Substitutions in a minibinder against a DUF2849 protein

The target is a DUF2849 domain-containing protein from Paracoccaceae.

Target sequence: MSDPVYKIVTANALTSGDVVYLTGSDDWSPEIVEAEFIDDAEHAESRLVAAQRQTHLVVGPYLADVTITANGPVPVTRREALRASGPSIAFGAESASRPTAIAAE

Starting binder sequence: SREEELRLKNIRKDIATLKKMKEVAKRGGKEAVLEMEKLIDEIKDPRLKKLMAKYVAAVSKDLSKRSFRQLIKYIKVYMMIKELQQ

This is the structural model for those sequences.
């Protein structure tokens, strides 16, 4: 029993700085579930090279590893998992507009 | 429990629907797209339904063998996810 590991191409959107993932349709999505899941090393490298040419859309594309779980694709490393899961590092997550939906009392 | 039994029933239904979509996608062509669109309506998991609709819509723009092969890869990954949820 081993969890399959896939490569995905991730970057940051040039204009927004948002974390994005290269899809199989050659566009970029903020949703990791929409990423192209690549199981072949040569294909993964080819997709990374293609992403690196899209300097008008993204910054800093690189390959990351994900595993497939019952909850969907999950990055192998904690750093990438935090990157995928949260706006907690994103600008604009300050208290001024925080809706207090988390009513922590 | 009855809640767990319903959850498993829906998962099995969605796995069966995905299996049908995979076989339809292997045939290719515009008729395969139309058939998959009908199968998507049967999907119980609303997130899965939305994702499959997006993937099938992408194929409908191109209809190439490559786009169907990519769709089949997505279907296989989500079948695996559903199997893990059982």
């Amino acid at each position: 029993m081993s969890d399959p590991v896939y490569k995905i191409v991730t970057a940051n959107a040039l204009t927004s700085g948002d974390v994005v993932y290269l899809t199989g349709s050659d566009d970029w999505s903020p949703e990791i579930v929409e990423a192209e899941f690549i199981d072949d090393a040569e294909h993964a490298e080819s997709r990374l090279v293609a992403a690196q040419r899209q300097t008008h859309l993204v910054v800093g594309p690189y390959l990351a590893d994900v595993t497939i779980t019952a909850n969907g694709p999950v990055p192998v490393t904690r750093r990438e998992a935090l990157r995928a899961s949260g706006p907690s590092i994103a600008f604009g997550a300050e208290s001024a507009s925080r809706p207090t939906a988390i009513a922590a009392e | 429990s009855r809640e767990e039994e319903l959850r498993l029933k829906n998962i099995r239904k969605d796995i069966a629907t995905l299996k049908k979509m995979k076989e339809v996608a292997k045939r290719g062509g515009k008729e395969a797209v139309l058939e998959m669109e009908k199968l998507i309506d049967e999907i119980k998991d609303p997130r899965l339904k939305k994702l499959m609709a997006k993937y099938v819509a992408a194929v409908s723009k191109d209809l190439s063998k490559r786009s169907f092969r990519q769709l089949i890869k997505y279907i296989k990954v989500y079948m695996m996810i559903k199997e893990l949820q059982q």

All structures and binding outcomes described here are computational predictions, and none comes from a laboratory measurement.

1. Binder Lys54, on helix 3, forms a salt bridge with target Glu34. What happens when p.Lys54Tyr exchanges its positive charge for an aromatic ring? Result: Predicted binding is reduced, and the starting design stays in place. The variant cannot be placed reliably on the target, so its contacts are unknown. The likely cost is the salt bridge, which a neutral tyrosine cannot form.

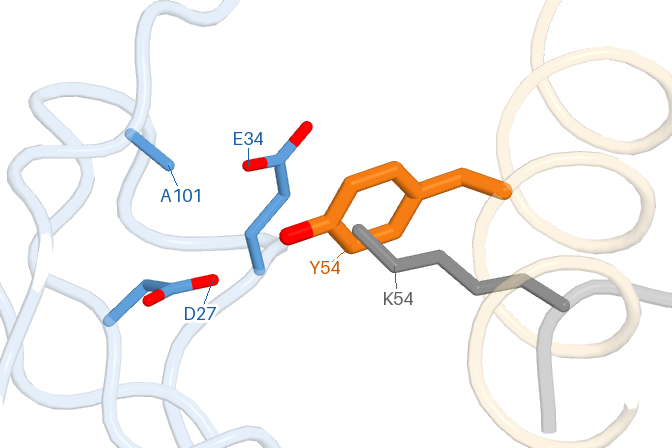
The site of p.Lys54Tyr, with the old side chain in gray, the new one in orange, and target Asp27, Glu34 and Ala101 in blue. Each close-up shows one of several predicted models, with close polar atoms joined by dashes; only those that persist from model to model count as bonds in the text.

2. Near the end of helix 4, binder Gln85 rests against target Ala70 and hydrogen-bonds to its backbone. How does the larger side chain of p.Gln85Trp fare here? Result: The variant underperforms the starting design in silico by a wide margin and is dropped. No dependable binding geometry emerges. Tryptophan may be too bulky and rigid to meet this target loop as the slender, flexible glutamine does.

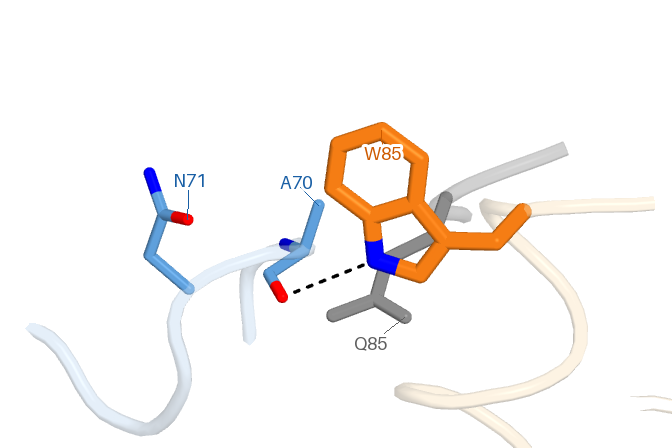
The substitution p.Gln85Trp beside target Ala70 and Asn71.

3. Binder Leu51, on helix 3, lies against Val33 and Glu34 in a target helix. What does an acidic side chain, introduced by p.Leu51Glu, do at this spot? Result: Predicted binding is greatly reduced, so leucine stays. The modelled complex is too uncertain to interpret, but chemistry suggests that glutamate would both remove a nonpolar partner for Val33 and bring a negative charge close to Glu34.

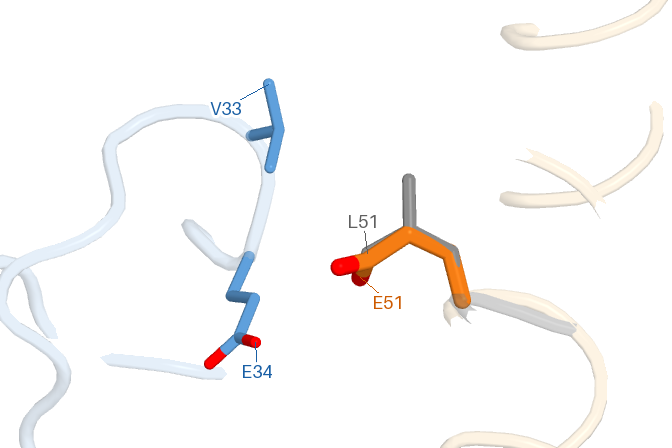
The p.Leu51Glu variant overlaid on the earlier design's pose, with target Val33 and Glu34.

4. What if the same binder leucine, in contact with target Val33 and Glu34, is shortened to a methyl group by p.Leu51Ala? Result: This variant underperforms the starting design in silico and is set aside. Its position on the target is uncertain. Alanine probably cannot reach the surface that leucine covers, and the milder loss compared with glutamate fits the idea that charge adds a penalty of its own.

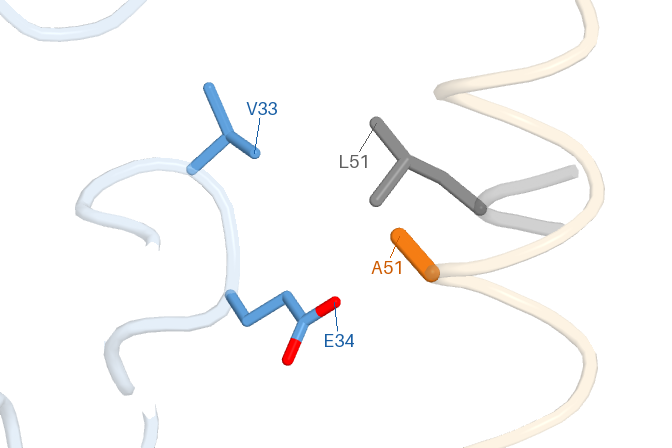
A view of p.Leu51Ala with target Val33 and Glu34.

5. On binder helix 4, Val77 sits against target Tyr6, Phe37 and Ile68, while Leu84 meets target Thr69 and Ala70. What follows from making p.Val77Lys and p.Leu84Ala together? Result: Predicted binding is sharply reduced, and neither substitution is kept. There is no trustworthy structure to inspect. Lysine would put a charge into a largely hydrophobic patch, and alanine would offer the target loop less surface, but this round cannot divide the blame between them.

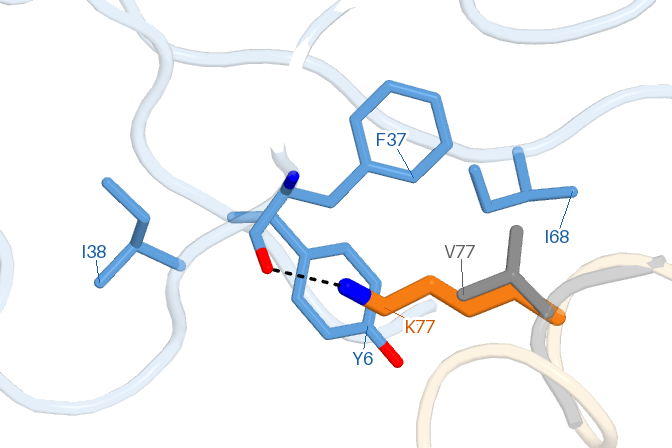
The substitution p.Val77Lys among target Tyr6, Phe37, Ile38 and Ile68.

6. Binder Ile81, also on helix 4, nestles against target Ile68 and Gly72. How does the design respond to p.Ile81Asn, which supplies a polar amide? Result: It heavily underperforms in silico, and isoleucine is retained. The prediction settles on no clear arrangement of the chains. An amide needs hydrogen-bond partners to repay the loss of surrounding water, and the side chain of target Ile68 offers none, which may explain the outcome.

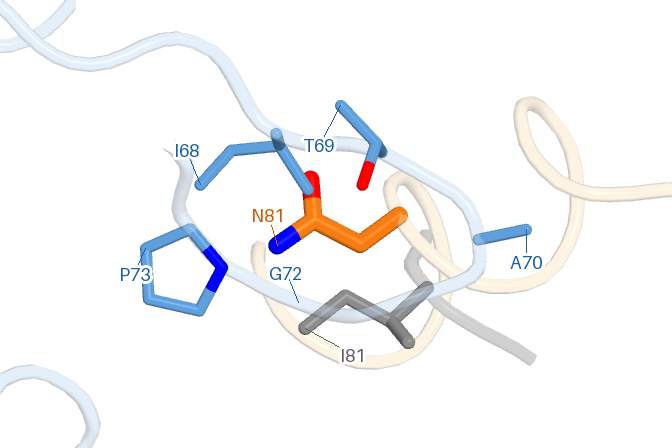
The p.Ile81Asn variant superimposed on the earlier design's pose, near target Ile68, Gly72 and Pro73.

7. Suppose binder Ile81 gives way to something larger in its place beside target Ile68 and Gly72. What does p.Ile81Tyr do? Result: Predicted binding is greatly reduced, and the starting design remains the best design so far. The tyrosine's contacts cannot be assigned with confidence. Since its ring has plenty of nonpolar surface, the difficulty plausibly lies in its size, its flat shape or its hydroxyl group.

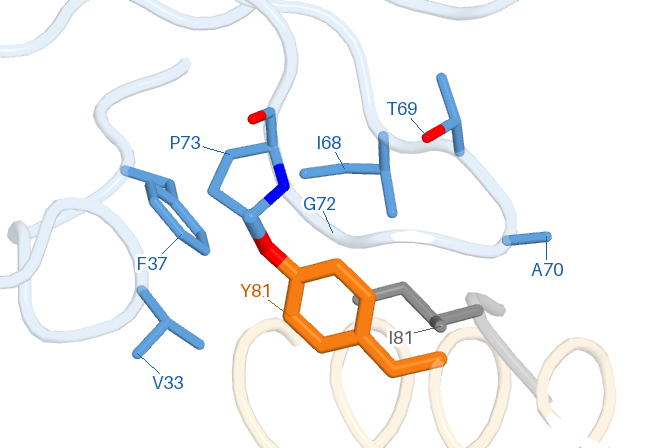
The site of p.Ile81Tyr, with target residues including Val33, Phe37, Ile68 and Gly72.

8. A helical turn farther along, binder Leu84 leans on target Thr69 and Ala70. How is an aromatic ring received here, with p.Leu84Phe? Result: Predicted binding is essentially unchanged, and the substitution is not carried forward. Phenylalanine touches target Ile68 as well as Thr69 and Ala70, while elsewhere binder Arg66 comes close to the like charge of target Arg47. The site seems to have room for a larger hydrophobic group without rewarding it.

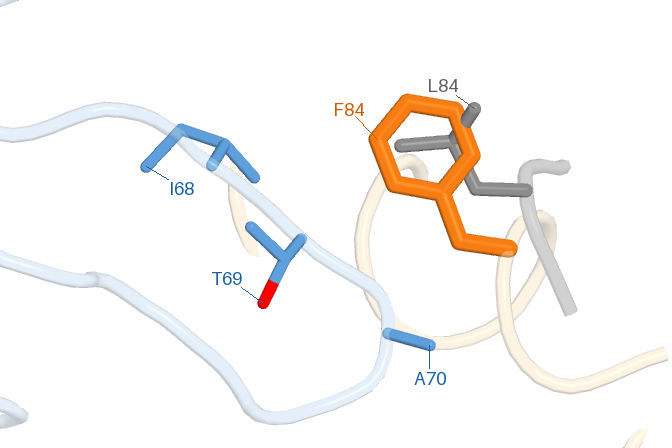
The substitution p.Leu84Phe next to target Ile68, Thr69 and Ala70.

9. Histidine offers a smaller ring than tyrosine. What happens when p.Ile81His places it where binder Ile81 meets target Ile68 and Gly72? Result: The variant strongly underperforms the starting design in silico and is discarded. It yields no reliable model of the complex. Histidine is both flat and polar, so it is probably a poor stand-in for a branched hydrocarbon.

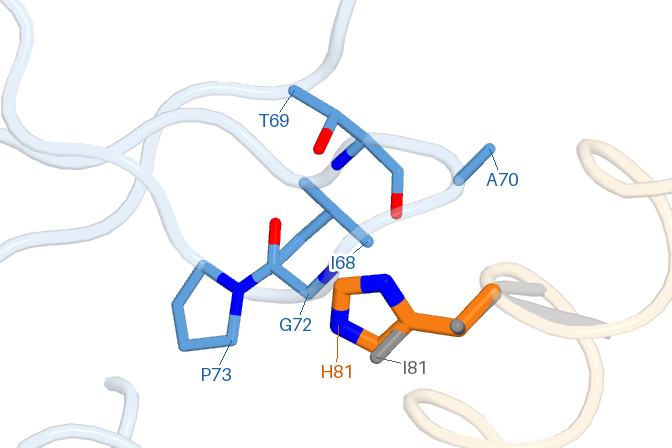
The p.Ile81His variant laid over the earlier design's pose, with target Ile68, Thr69, Ala70, Gly72 and Pro73.

10. Threonine branches at the same carbon as isoleucine, but is shorter and carries a hydroxyl. How does p.Ile81Thr affect the binder, given the old side chain's contact with target Ile68 and Gly72? Result: Predicted binding is again much reduced, and Ile81 stays. The variant's placement is unresolved. Branching alone appears insufficient, and the replacements tried here together suggest a need for both the shape and the nonpolar character of isoleucine.

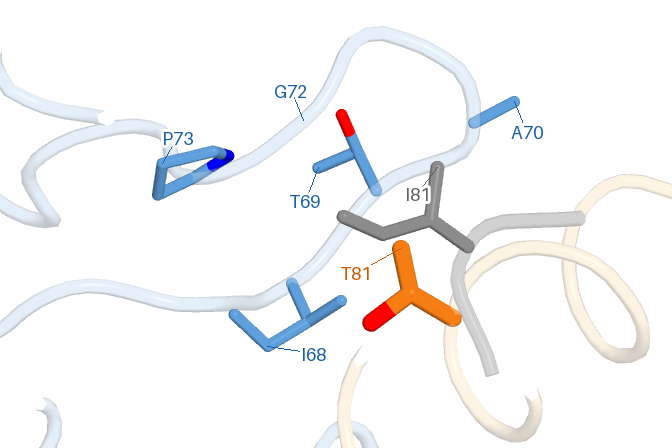
The p.Ile81Thr variant aligned to the earlier design's pose, near target Ile68, Ala70 and Gly72.

11. Binder Tyr78, on helix 4, hydrogen-bonds to the backbone of target Val33 and lies against target Phe37. What comes of p.Tyr78Met, which replaces the ring and hydroxyl with a flexible nonpolar chain? Result: Predicted binding is greatly improved, making this the best design so far. Met78 only grazes Val33 and Phe37, so its own contacts do not explain the gain. One possibility is that removing the ring leaves room for nearby binder Tyr74, which engages those same target residues in the new design.

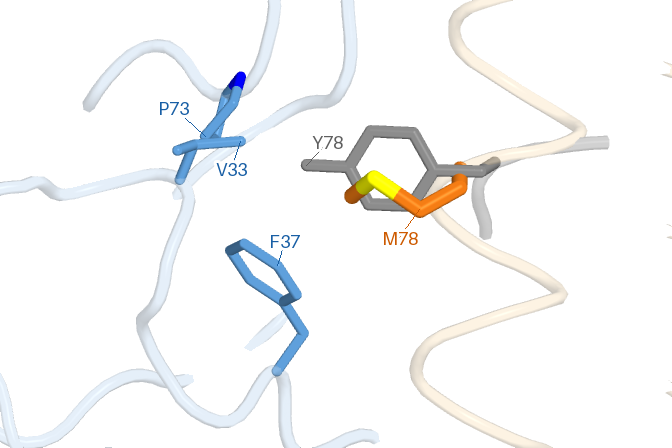
A view of p.Tyr78Met with target Val33, Phe37 and Pro73.

12. Binder Arg47, on helix 3, just brushes target Pro99, and binder Tyr74, on helix 4, now contacts target Phe37 and hydrogen-bonds to the backbone of target Val33. What is the effect of combining p.Arg47Val with p.Tyr74Lys? Result: The pair underperforms the best design so far in silico by a large margin and is not adopted. Val47 skims target Ala104, while Lys74 touches target Glu34 and hydrogen-bonds to the backbones of Glu34 and Ala35. The binder shifts, bringing its Arg66 into a salt bridge with target Asp26 and its Gln70 against target Gly24. Meanwhile binder Leu51 leaves target Val33 and Glu34, and binder Tyr55 loses a hydrogen bond to the Glu34 backbone. The new polar contacts apparently fail to repay the lost packing, though neither substitution is tested alone.

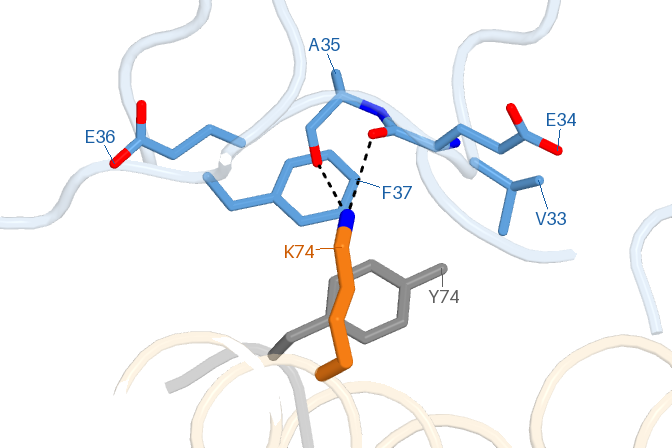
The substitution p.Tyr74Lys alongside target Val33, Glu34, Ala35, Glu36 and Phe37.

13. Binder Arg66, on helix 4, sits near target Arg47, another positive charge. What happens when p.Arg66Trp makes it neutral and aromatic? Result: Predicted binding is steeply reduced, and arginine is kept. Trp66 settles against target Thr23, Gly24 and Glu36, with the whole binder docked differently. Any relief from charge repulsion seems to be outweighed by a less favorable overall arrangement.

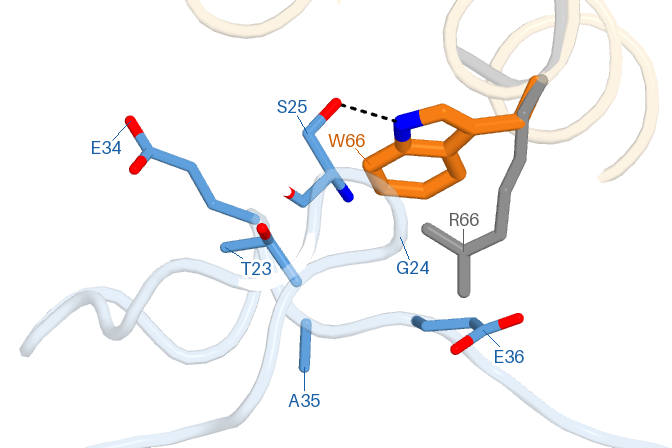
The site of p.Arg66Trp, with the earlier binder overlaid on the variant's pose, near target Thr23, Gly24 and Glu36.

14. Binder Leu51 still rests on target Val33 and the acidic Glu34. How does a positive charge, from p.Leu51Lys, fare in this setting? Result: In silico, the variant severely underperforms the best design so far and is rejected. No credible docking is obtained. Taken with the glutamate and alanine variants, this suggests that the position needs nonpolar bulk, even with an acidic neighbor on the target.

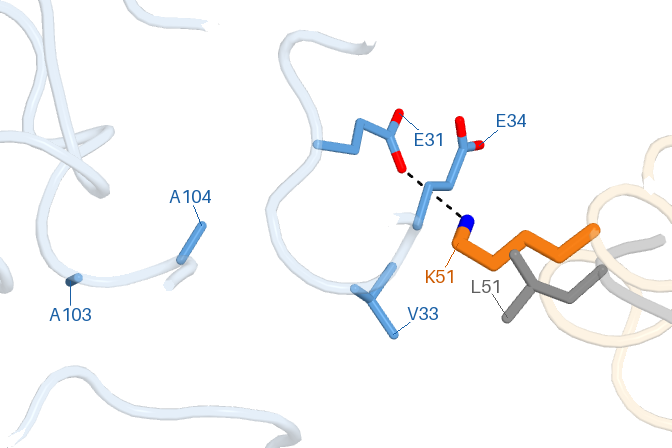
The substitution p.Leu51Lys with target Glu31, Val33, Glu34, Ala103 and Ala104.

15. In the best design so far, binder Leu84 reaches target Ile68, Thr69 and Ala70. What does the shorter hydrophobic side chain of p.Leu84Val bring? Result: Predicted binding is greatly reduced, so leucine remains. Val84 keeps Thr69 and Ala70 but no longer reaches Ile68, and binder Gln70 gains contact with target Gly24. Reach may matter, which would fit the earlier tolerance of phenylalanine. The contact change is modest for so large a loss, however, and valine's weaker tendency to form helices may contribute.

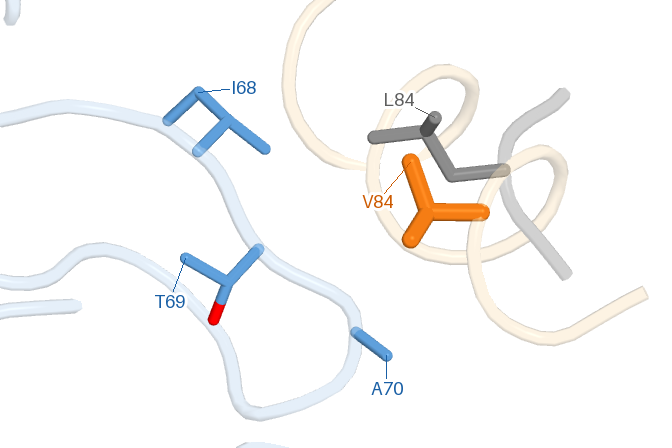
A view of p.Leu84Val beside target Ile68, Thr69 and Ala70.

16. Binder Lys50, on helix 3, has no persistent contact with the target, whereas binder Lys73, on helix 4, forms a salt bridge with target Asp39. What do p.Lys50Arg and p.Lys73Thr do together? Result: The variant far outperforms its predecessor in silico and becomes the best design so far. Arg50 likewise finds no steady partner, and Thr73 gives up the salt bridge to sit against target Tyr6 and Phe37. Binder Arg66 and Gln70 both gain contact with target His43, while binder Tyr55 loses its hydrogen bond to the backbone of target Glu34. A compact threonine may let helix 4 fit the aromatic patch more closely, but the credit belongs to the pair, since neither substitution is isolated.

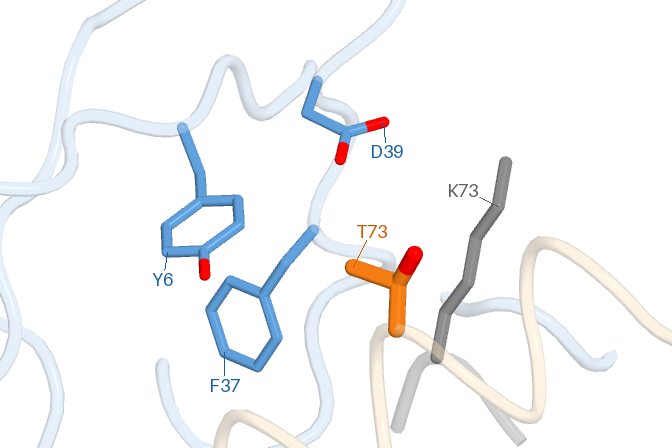
The substitution p.Lys73Thr with target Tyr6, Phe37 and Asp39.

17. Binder Ser60, on helix 3, makes no lasting contact with the target. What effect, if any, does p.Ser60Lys have? Result: Predicted binding is improved, and the substitution is kept. Lys60 has no consistent target partner either, so contacts do not account for the gain. Lysine favors helices more than serine does, and its charge may complement this acidic face of the target, but both explanations are conjecture.

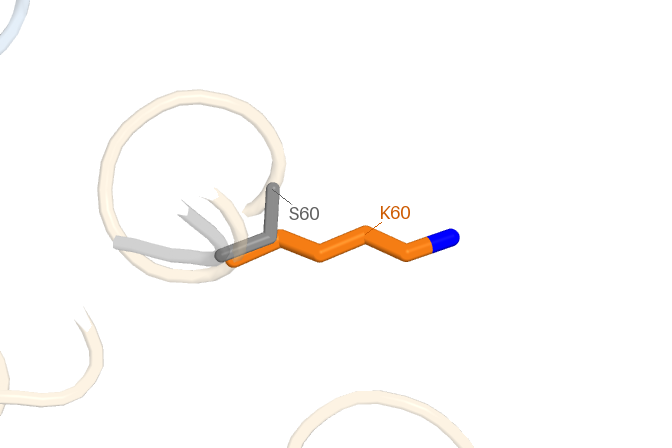
The site of p.Ser60Lys, with no target residue close enough to be drawn.

The best design overall carries p.Lys50Arg, p.Ser60Lys, p.Lys73Thr and p.Tyr78Met. It outperforms the starting design in silico by a wide margin, and its interface is predicted with confidence.

Final binder sequence: SREEELRLKNIRKDIATLKKMKEVAKRGGKEAVLEMEKLIDEIKDPRLKRLMAKYVAAVKKDLSKRSFRQLITYIKVMMMIKELQQ

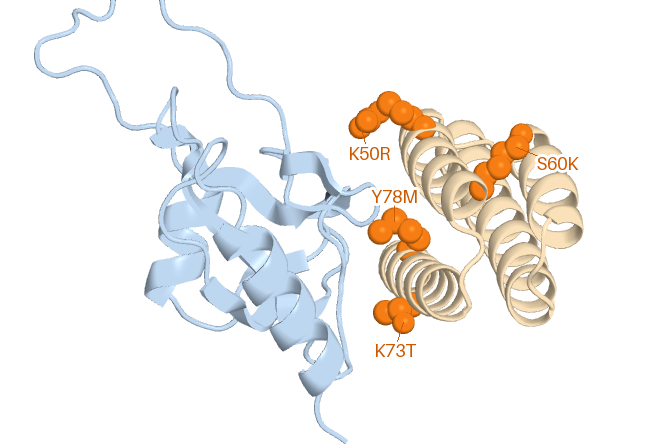
The whole final complex, with the target in pale blue, the binder in pale orange, and side chains that differ from the start as orange spheres.

What, then, does this target want from a binder? The predictions favor a closely fitted, mostly nonpolar face on helix 4. Binder Thr73, Val77 and Met80 together cover the patch formed by target Pro4, Tyr6, Phe37 and Ile68, while binder Tyr74 meets target Phe37 and the Val33 backbone. Along target Ile68 to Gly72, the binder does best with isoleucine at 81, leucine or phenylalanine at 84, and a hydrogen-bonding glutamine at 85. At binder position 78, methionine is preferred to tyrosine despite making little contact.

On helix 3, the predictions favor leucine at 51, against target Val33 and Glu34, and a positive charge at 54, which pairs with target Asp27 and Glu34 in the final model. Further salt bridges link binder Arg47, Arg50, Arg66 and Arg69 to target Glu31, Glu34, Asp40 and Asp39, respectively, although the separate worth of these bridges is not established.

On the binder, the predictions argue against charged or very small residues at 51, polar or aromatic replacements at 81, valine at 84, and the aromatic substitutions tried at 54, 66 and 85. Lysine at 74 or 77 also looks unfavorable, though each is seen only alongside another substitution. Overall, they favor well-fitted nonpolar side chains at the center of the interface, with positive charges facing the acidic residues around it.